The target was a nuclear transport factor 2 family protein from Alphaproteobacteria.

Target sequence: MRAEEYEARLRDAMLRGAVTELDELLSDDLIFTNQDGMRLSKSDDLAAHASGMLKIHTLDNCGAPEFRHLADATVVRIETEVTGSFDGQPFSGFFAYTRIWHREDERWKIIAGHCSPVTSGR

Starting binder sequence: MSREQRELEARLAPDIRAFLADVRAAGFRYRLRLVVVEEHRRSEGGEVEADVIFARVTDPRTGRSRVFILGPETTAAELRRVFARFAR

The two are predicted to dock like this:
């Protein structure tokens, strides 16, 4: 699996709000914990983009991502500086993501993710 | 509450409806919105729920608002913790 290529596809899809691409990259069994500790499904994430409520303006990686390659999964850890708006209210911040890409047939999809805010000490 | 709002609320699980009742009892207002994801609905072939209800909760005293995603795996306990922080 070329994790850097999949991560780049994800970043581009998030920036464009590309629901069709996100649908291909996310497993139907997705478990995601967002920055507020809320558990979100794939349909929740897609709905945030599809409704236009979530707009991501910039997504800049902070340093090199970390990868752990397993037989049918790749774990990614990355820190990202994000700017955007939600429900018309601008936000910005630094977030640490852990994502698990899992092999489903001949495709790789995110089956789990966790987002933690990094405090303003940055 | 409008007929559309009552219909959306009726689609929610009982514990989520109880959460919304607590929001109202705390003096906050909410408005529900149905979001339909056409791409996901088509690709999933029927059994997977594609529609997601959002609740915009507003503090009428200040005008502050926050949107809560009322998804199929979201629990009322999680919603209450986030609401408590918002309501401070």
């Amino acid at each position: 699996m070329r994790a850097e290529e999949y991560e780049a596809r994800l970043r581009d899809a998030m920036l464009r709000g590309a629901v069709t691409e996100l649908d291909e990259l996310l497993s139907d069994d997705l478990i995601f914990t967002n920055q507020d500790g809320m558990r979100l499904s794939k349909s929740d994430d897609l709905a945030a983009h599809a409704s236009g409520m979530l707009k991501i303006h910039t997504l800049d990686n902070c340093g090199a991502p970390e990868f752990r390659h397993l037989a049918d999964a790749t774990v990614v850890r990355i820190e990202t500086e994000v700017t955007g708006s939600f429900d018309g209210q601008p936000f910005s911040g630094f977030f640490a993501y852990t994502r698990i890409w899992h092999r489903e047939d001949e495709r790789w999809k995110i089956i789990a993710g966790h987002c933690s805010p990094v405090t303003s000490g940055r | 509450m409008s007929r559309e709002q009552r219909e959306l609320e009726a689609r929610l699980a009982p514990d989520i409806r109880a959460f919304l009742a607590d929001v109202r009892a705390a003096g906050f207002r909410y408005r529900l919105r149905l979001v339909v994801v056409e791409e996901h609905r088509r690709s999933e072939g029927g059994e997977v729920e594609a529609d997601v209800i959002f609740a915009r909760v507003t503090d009428p005293r200040t005008g502050r608002s926050r949107v809560f995603i009322l998804g199929p795996e979201t629990t009322a306990a999680e919603l209450r913790r986030v609401f408590a922080r918002f309501a401070r």

Nothing here was measured; every structure and outcome is a computed prediction.

## Candidate 1: positions 54 and 56

With lysines in place of binder Phe54 and Arg56, the predicted interaction was greatly weakened, and the starting design remained the current lead. Phe54 had covered target Ala47, Ala48 and Met53, while Arg56 formed a salt bridge with target Asp87. No reliable pose emerged, but lysine's charge probably suited that nonpolar patch poorly.

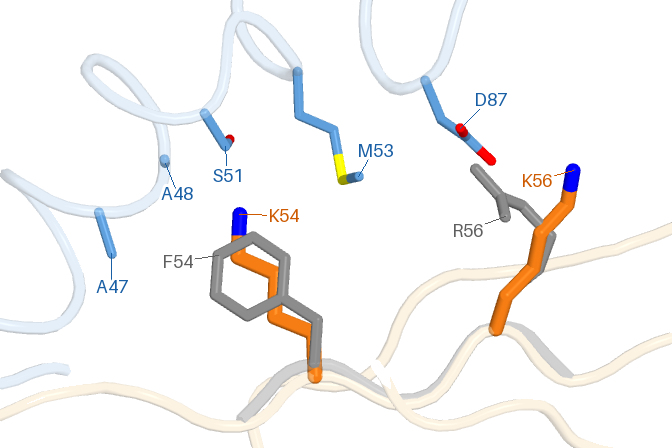
Lysines (orange) in place of Phe54 and Arg56 (gray), laid onto the earlier pose beside target Ala47, Met53 and Asp87 (blue). Dashes in these pictures mark polar contacts in a single prediction; a bond that most other predictions lack is treated as absent in the text.

## Candidate 2: positions 35 and 72

With leucine in place of Val35 and tyrosine in place of Pro72, the binder likely ranked far below the current lead. Val35 had rested against target Ala47 and Ser51, and Pro72 had skimmed target Ser41, Ser43 and Asp44. Both replacements were larger, suggesting crowding, though the pose was uncertain.

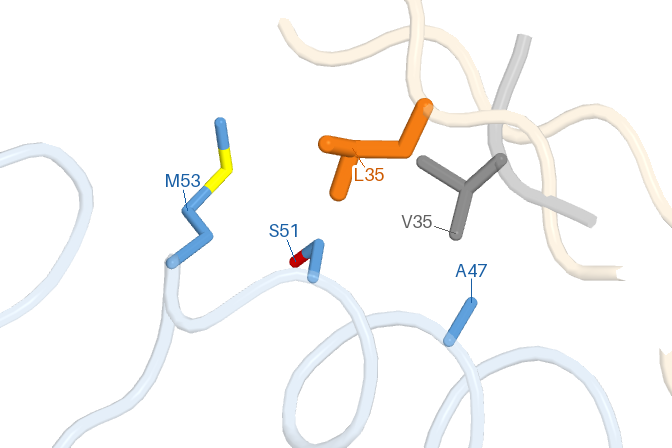
Leucine in place of Val35, near target Ala47, Ser51 and Met53.

## Candidate 3: positions 52, 69 and 78

Glutamine in place of Val52, arginine in place of Ile69 and leucine in place of Glu78 were predicted to bring a large loss of binding. Val52 had met target Ser43, Asp44 and Ala47; Ile69, target Leu40 and Asp44; and Glu78, target Met38. The variant could not be placed reliably, perhaps because burying the new polar groups was costly.

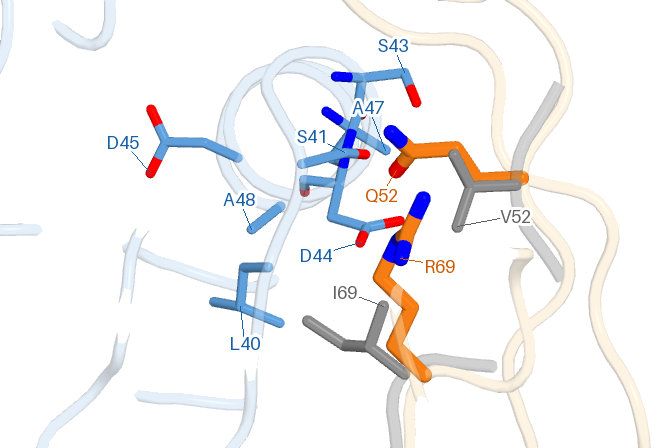
Arginine in place of Ile69 and glutamine in place of Val52, on the earlier pose near target Leu40, Asp44 and Ala47.

## Candidate 4: positions 15, 30 and 88

In the variant with glutamate in place of Asp15, isoleucine in place of Tyr30 and glutamine in place of Arg88, the modelled interaction was strengthened. It became the current lead. None of these residues steadily touched the target before or after, and binder Ile69 lost contact with target Leu40, so the contacts did not explain the gain.

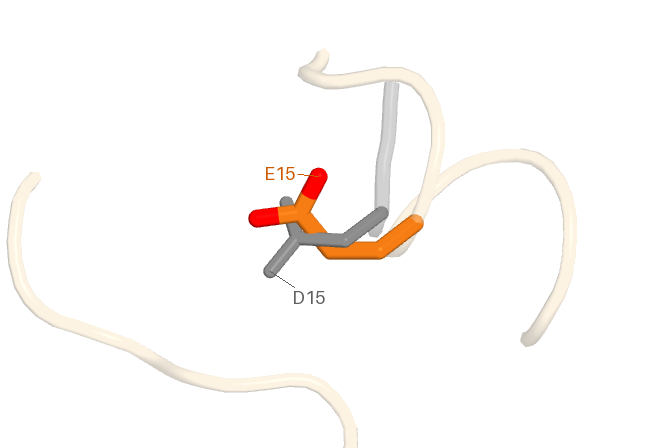
Glutamate in place of Asp15, with no target residue nearby.

## Candidate 5: positions 39 and 69

With valine in place of Glu39 and proline in place of Ile69, the binder likely ranked far above the current lead, which it replaced. On the first strand, position 39 switched from target Val19 and Thr20 to target Lys42 and Leu46. On the third, position 69 left target Asp44 for Met38 and Leu40.

The backbones of binder His40 and Arg42 also gained hydrogen bonds to target Asp23 and Asp28, respectively. These bonds and better nonpolar matching plausibly outweighed lost packing at binder His40 and Val67 and the approach of binder Glu47 to the like-charged target Asp23. Neither substitution could be credited alone.

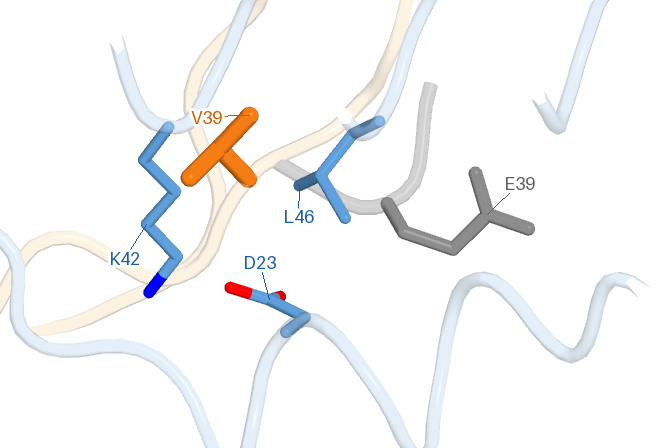
Valine in place of Glu39, with the old binder laid onto the new pose near target Asp23, Lys42 and Leu46.

## Candidate 6: positions 37, 40, 54 and 74

Serine in place of Val37, aspartate in place of both His40 and Thr74, and leucine in place of Phe54 brought a large computed loss of binding. No dependable pose remained. Val37 and Phe54 had together covered target Leu46, Ala47, Ala48 and Met53, so shrinking them probably sacrificed hydrophobic contact.

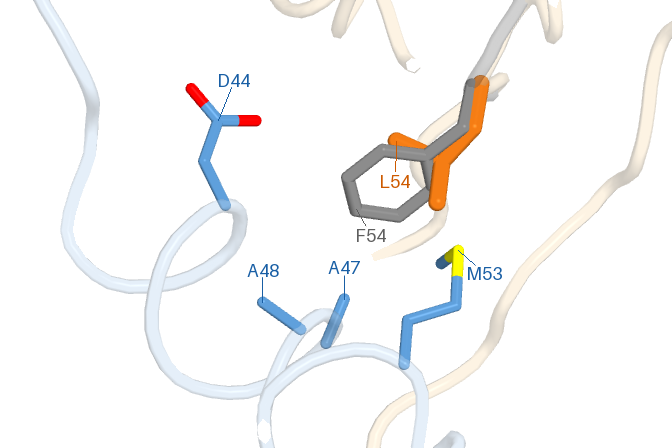
Leucine in place of Phe54, on the earlier pose near target Ala47, Ala48 and Met53.

## Candidate 7: positions 39, 52 and 66

With alanine in place of Val39, threonine in place of Val52 and histidine in place of Arg66, the predicted interaction was much weaker. Ala39 no longer reached target Lys42 and Leu46, and both recently gained backbone bonds disappeared. Thr52 hydrogen-bonded to target Asp44 but lost Ser43 and Ala47, while His66 traded a salt bridge to target Asp36 for a hydrogen bond. The new polar contacts apparently could not compensate.

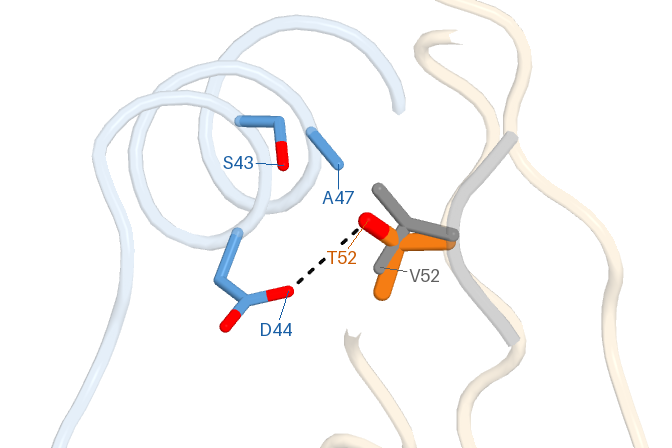
Threonine in place of Val52, near target Ser43, Asp44 and Ala47.

## Candidate 8: positions 41 and 66

With lysine in place of Arg41 and tyrosine in place of Arg66, the binder likely ranked alongside the current lead, and neither substitution was kept. Position 41 still only grazed target Asp28. Tyr66 lay against target Asp36 and hydrogen-bonded to it, perhaps making up for the lost salt bridge.

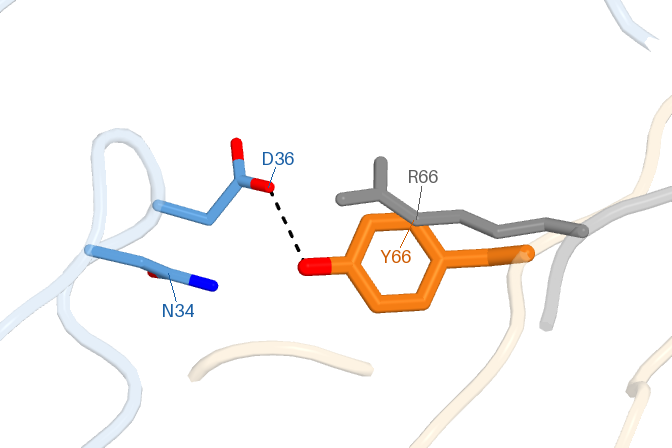
Tyrosine in place of Arg66, near target Asn34 and Asp36.

## Candidate 9: positions 42, 66, 72 and 73

Proline in place of Arg42, asparagine in place of Arg66, alanine in place of Pro72 and glycine in place of Glu73 were predicted to reduce binding. Proline, lacking an amide hydrogen, lost the backbone bond to target Asp28. Salt bridges from positions 42, 66 and 73 to target Asp105, Asp36 and Arg39 also vanished, probably adding to the cost, though Asn66 made a hydrogen bond instead.

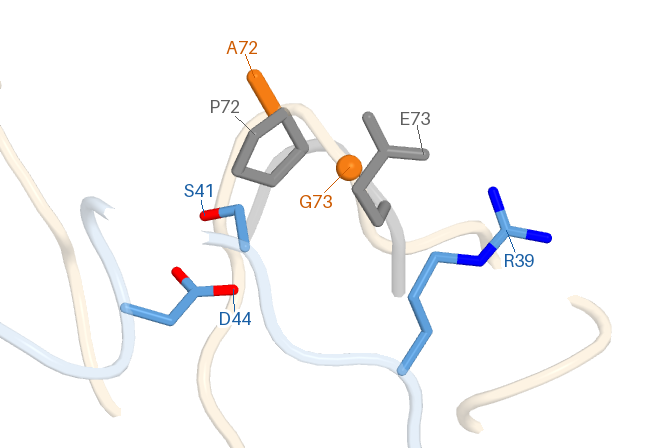
Glycine in place of Glu73 and alanine in place of Pro72, near target Arg39, Ser41 and Asp44.

## Candidate 10: positions 41 and 67

With asparagine in place of Arg41 and leucine in place of Val67, the computed interaction was sharply weakened. Asn41 still brushed target Asp28, and Leu67 kept target Phe86 and Asp87 while adding Met53. These contacts offered no clear reason for the drop.

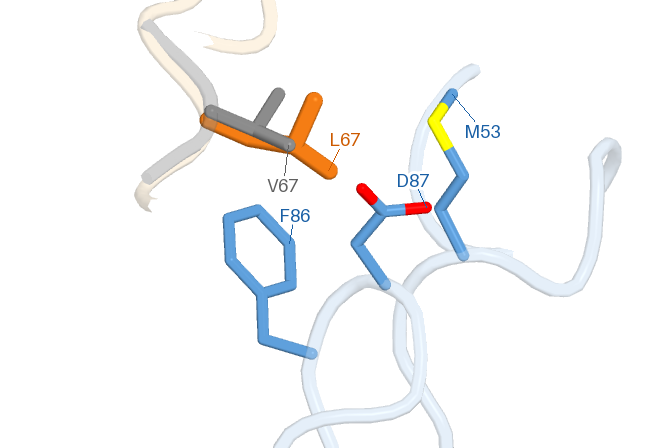
Leucine in place of Val67, near target Met53, Phe86 and Asp87.

## Candidate 11: positions 39, 72 and 74

With asparagine in place of Val39, leucine in place of Pro72 and glutamate in place of Thr74, the binder likely fell far below the current lead. Leu72 settled against target Ser41, but Glu74 made no steady contact and polar Asn39 abandoned target Lys42 and Leu46. The backbone bonds to target Asp23 and Asp28 went again, suggesting that Val39 helped position that stretch.

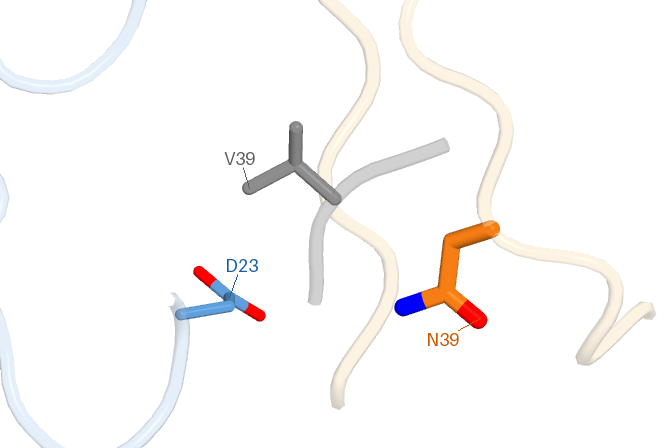
Asparagine in place of Val39, with the old binder laid onto the new pose near target Asp23.

## Candidate 12: positions 52 and 66

Glycine in place of Val52 and leucine in place of Arg66 led to an expected loss of binding. Without a side chain, Gly52 scarcely reached target Asp44 and Ala47, and uncharged Leu66 could not pair with target Asp36. Binder Arg33 also lost its hydrogen bond to the backbone of target Ser51, hinting that the sheet had shifted.

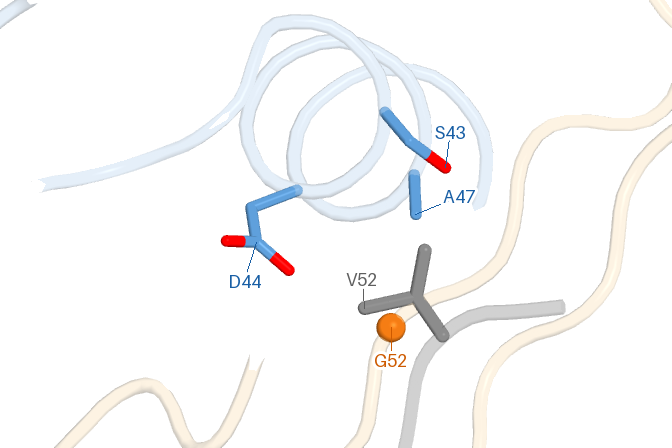
Glycine in place of Val52, near target Ser43, Asp44 and Ala47.

## Candidate 13: positions 39, 68, 74 and 82

With glycine in place of Val39, leucine in place of Phe68, proline in place of Thr74 and alanine in place of Val82, the modelled interaction was greatly weakened. Pro74 met target Met38, Leu68 grazed it, and Ala82 left it for target Asp36. Gly39 lost all steady contact and the backbone bond to target Asp23 broke, again pointing to a role for Val39.

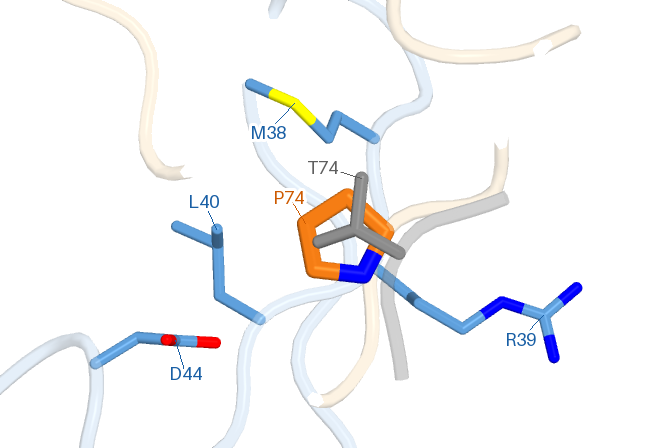
Proline in place of Thr74, near target Met38, Arg39 and Leu40.

## Candidate 14: positions 56 and 73

With alanine in place of Arg56 and arginine in place of Glu73, the binder likely ranked level with the current lead, which was retained. Their salt bridges to target Asp87 and Arg39 disappeared, but Arg73 hydrogen-bonded to the backbone of target Leu30, and binder Glu78 took over the pairing with target Arg39. The original bridges thus seemed replaceable.

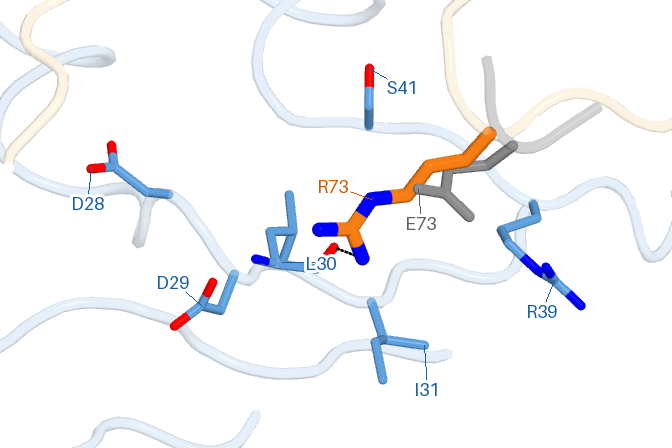
Arginine in place of Glu73, near target Leu30 and Arg39.

## Candidate 15: positions 52, 65 and 79

Methionine in place of Val52, asparagine in place of Ser65 and tyrosine in place of Leu79 produced a large predicted loss of binding. Ser65 and Leu79 had been marginal contacts, whereas Val52 sat against the target helix carrying Ala47. Methionine may have been too long there, though no trustworthy pose was available to confirm it.

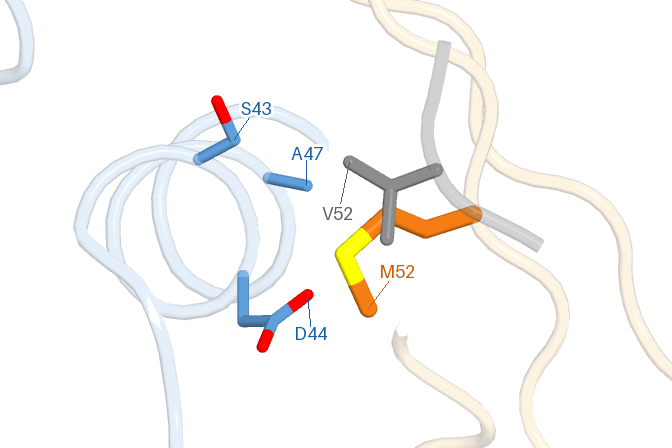
Methionine in place of Val52, near target Ser43, Asp44 and Ala47.

## Candidate 16: positions 56, 78 and 81

With methionine in place of Arg56, leucine in place of Glu78 and phenylalanine in place of Arg81, the predicted interaction was far weaker. Arg56 had paired with target Asp87, while the other two skirted target residues Asp36 to Arg39. The pose was unresolved, but losing that bridge had been tolerated before, so the new hydrophobic groups may have suited this partly charged edge poorly.

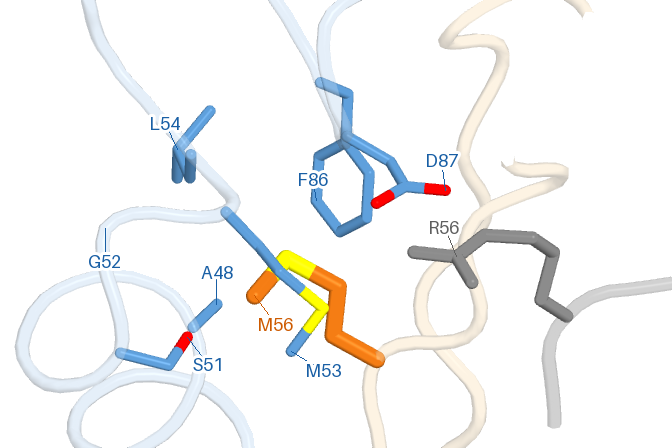
Methionine in place of Arg56, on the earlier pose near target Met53, Phe86 and Asp87.

## Candidate 17: positions 41, 52, 56 and 85

With phenylalanine in place of Arg41, isoleucine in place of both Val52 and Arg85, and glutamate in place of Arg56, the binder likely ranked far below the current lead. No convincing pose was found. Glu56 may have repelled target Asp87, Ile85 could not keep arginine's salt bridge to target Asp36, and Ile52 may have crowded the target helix.

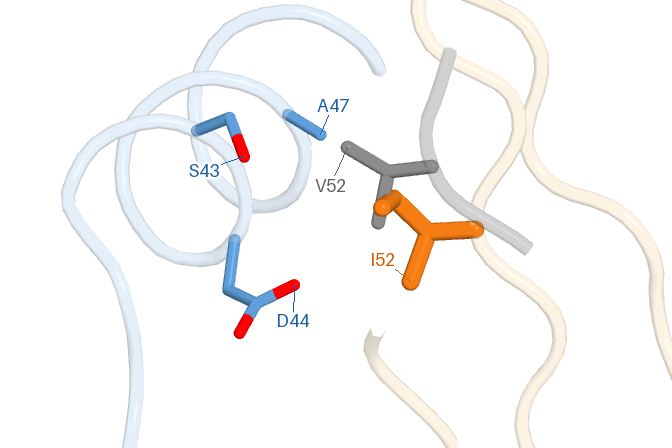
Isoleucine in place of Val52, near target Ser43, Asp44 and Ala47.

## Candidate 18: positions 50 and 69

Leucines in place of Ala50 and Pro69 were expected to cause a large loss of binding. Leu50 gained contact with target Ser43, Leu46 and Ala47, but Leu69 left target Met38 and Leu40 for Asp44, much like the earlier isoleucine. Binder Arg33, Val35 and Val39 each lost a contact, suggesting that the added bulk displaced the sheet.

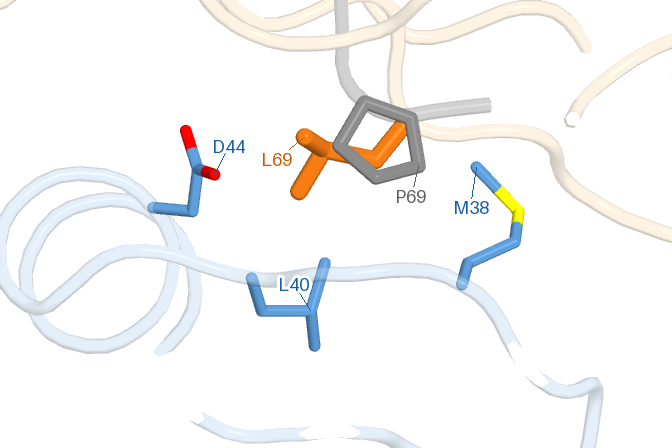
Leucine in place of Pro69, near target Met38, Leu40 and Asp44.

## Candidate 19: positions 41, 42, 50 and 65

With tyrosine in place of Arg41, lysine in place of Arg42, valine in place of Ala50 and alanine in place of Ser65, the predicted interaction was strengthened, and this became the current lead. Glancing contacts became firmer: Tyr41 with target Asp28, Val50 with target Ser43 and Ala65 with target Gln89. Binder Lys42 preserved the backbone bond to target Asp28 and the salt bridge to target Asp105. The gain plausibly came from adding packing while keeping existing bonds, though no substitution was isolated.

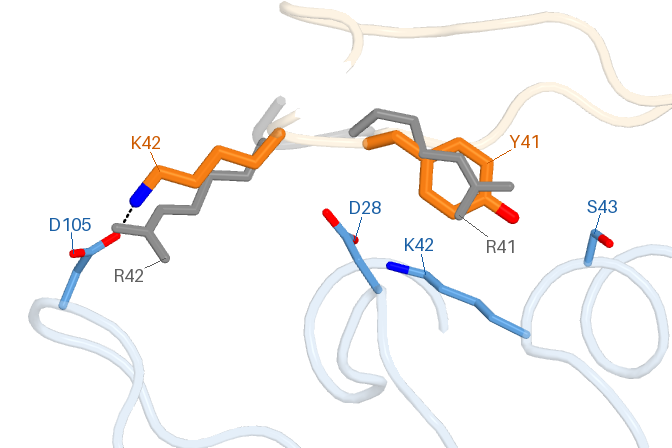
Lysine in place of Arg42 and tyrosine in place of Arg41, near target Asp28 and Asp105.

## What the target wants from a binder

Candidate 19 was the best overall, with far better predicted binding than the start. It combined its own substitutions with those of candidates 4 and 5.

Final binder sequence: MSREQRELEARLAPEIRAFLADVRAAGFRIRLRLVVVEVHYKSEGGEVEVDVIFARVTDPRTGRARVFPLGPETTAAELRRVFARFAQ

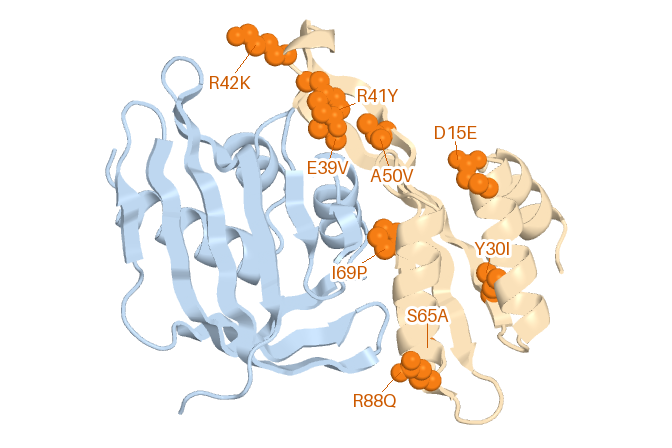
The final complex, with the target pale blue, the binder pale orange and side chains that differ from the start as orange spheres.

The predictions favored a compact, nonpolar sheet face against the target's helical stretch from Lys42 to Ser51: valines at binder positions 35, 37, 39, 50 and 52, with aromatic Phe54 reaching target Met53 and Phe86. Beside these, Val67 met target Phe86, and Pro69 fitted target Met38 and Leu40.

Around that core, they favored backbone hydrogen bonds from binder positions 40 and 42 to target Asp23 and Asp28, and basic side chains at positions 42, 56, 66 and 85 facing target aspartates. The charges at 56 and 66 appeared replaceable when other contacts formed.

Because substitutions always came in groups, lessons about single positions remain inferences. With that caution, the predictions argued against tiny or polar residues at binder position 39, replacing Val52 or Phe54, longer side chains at 69, and removing several charged residues from the rim at once.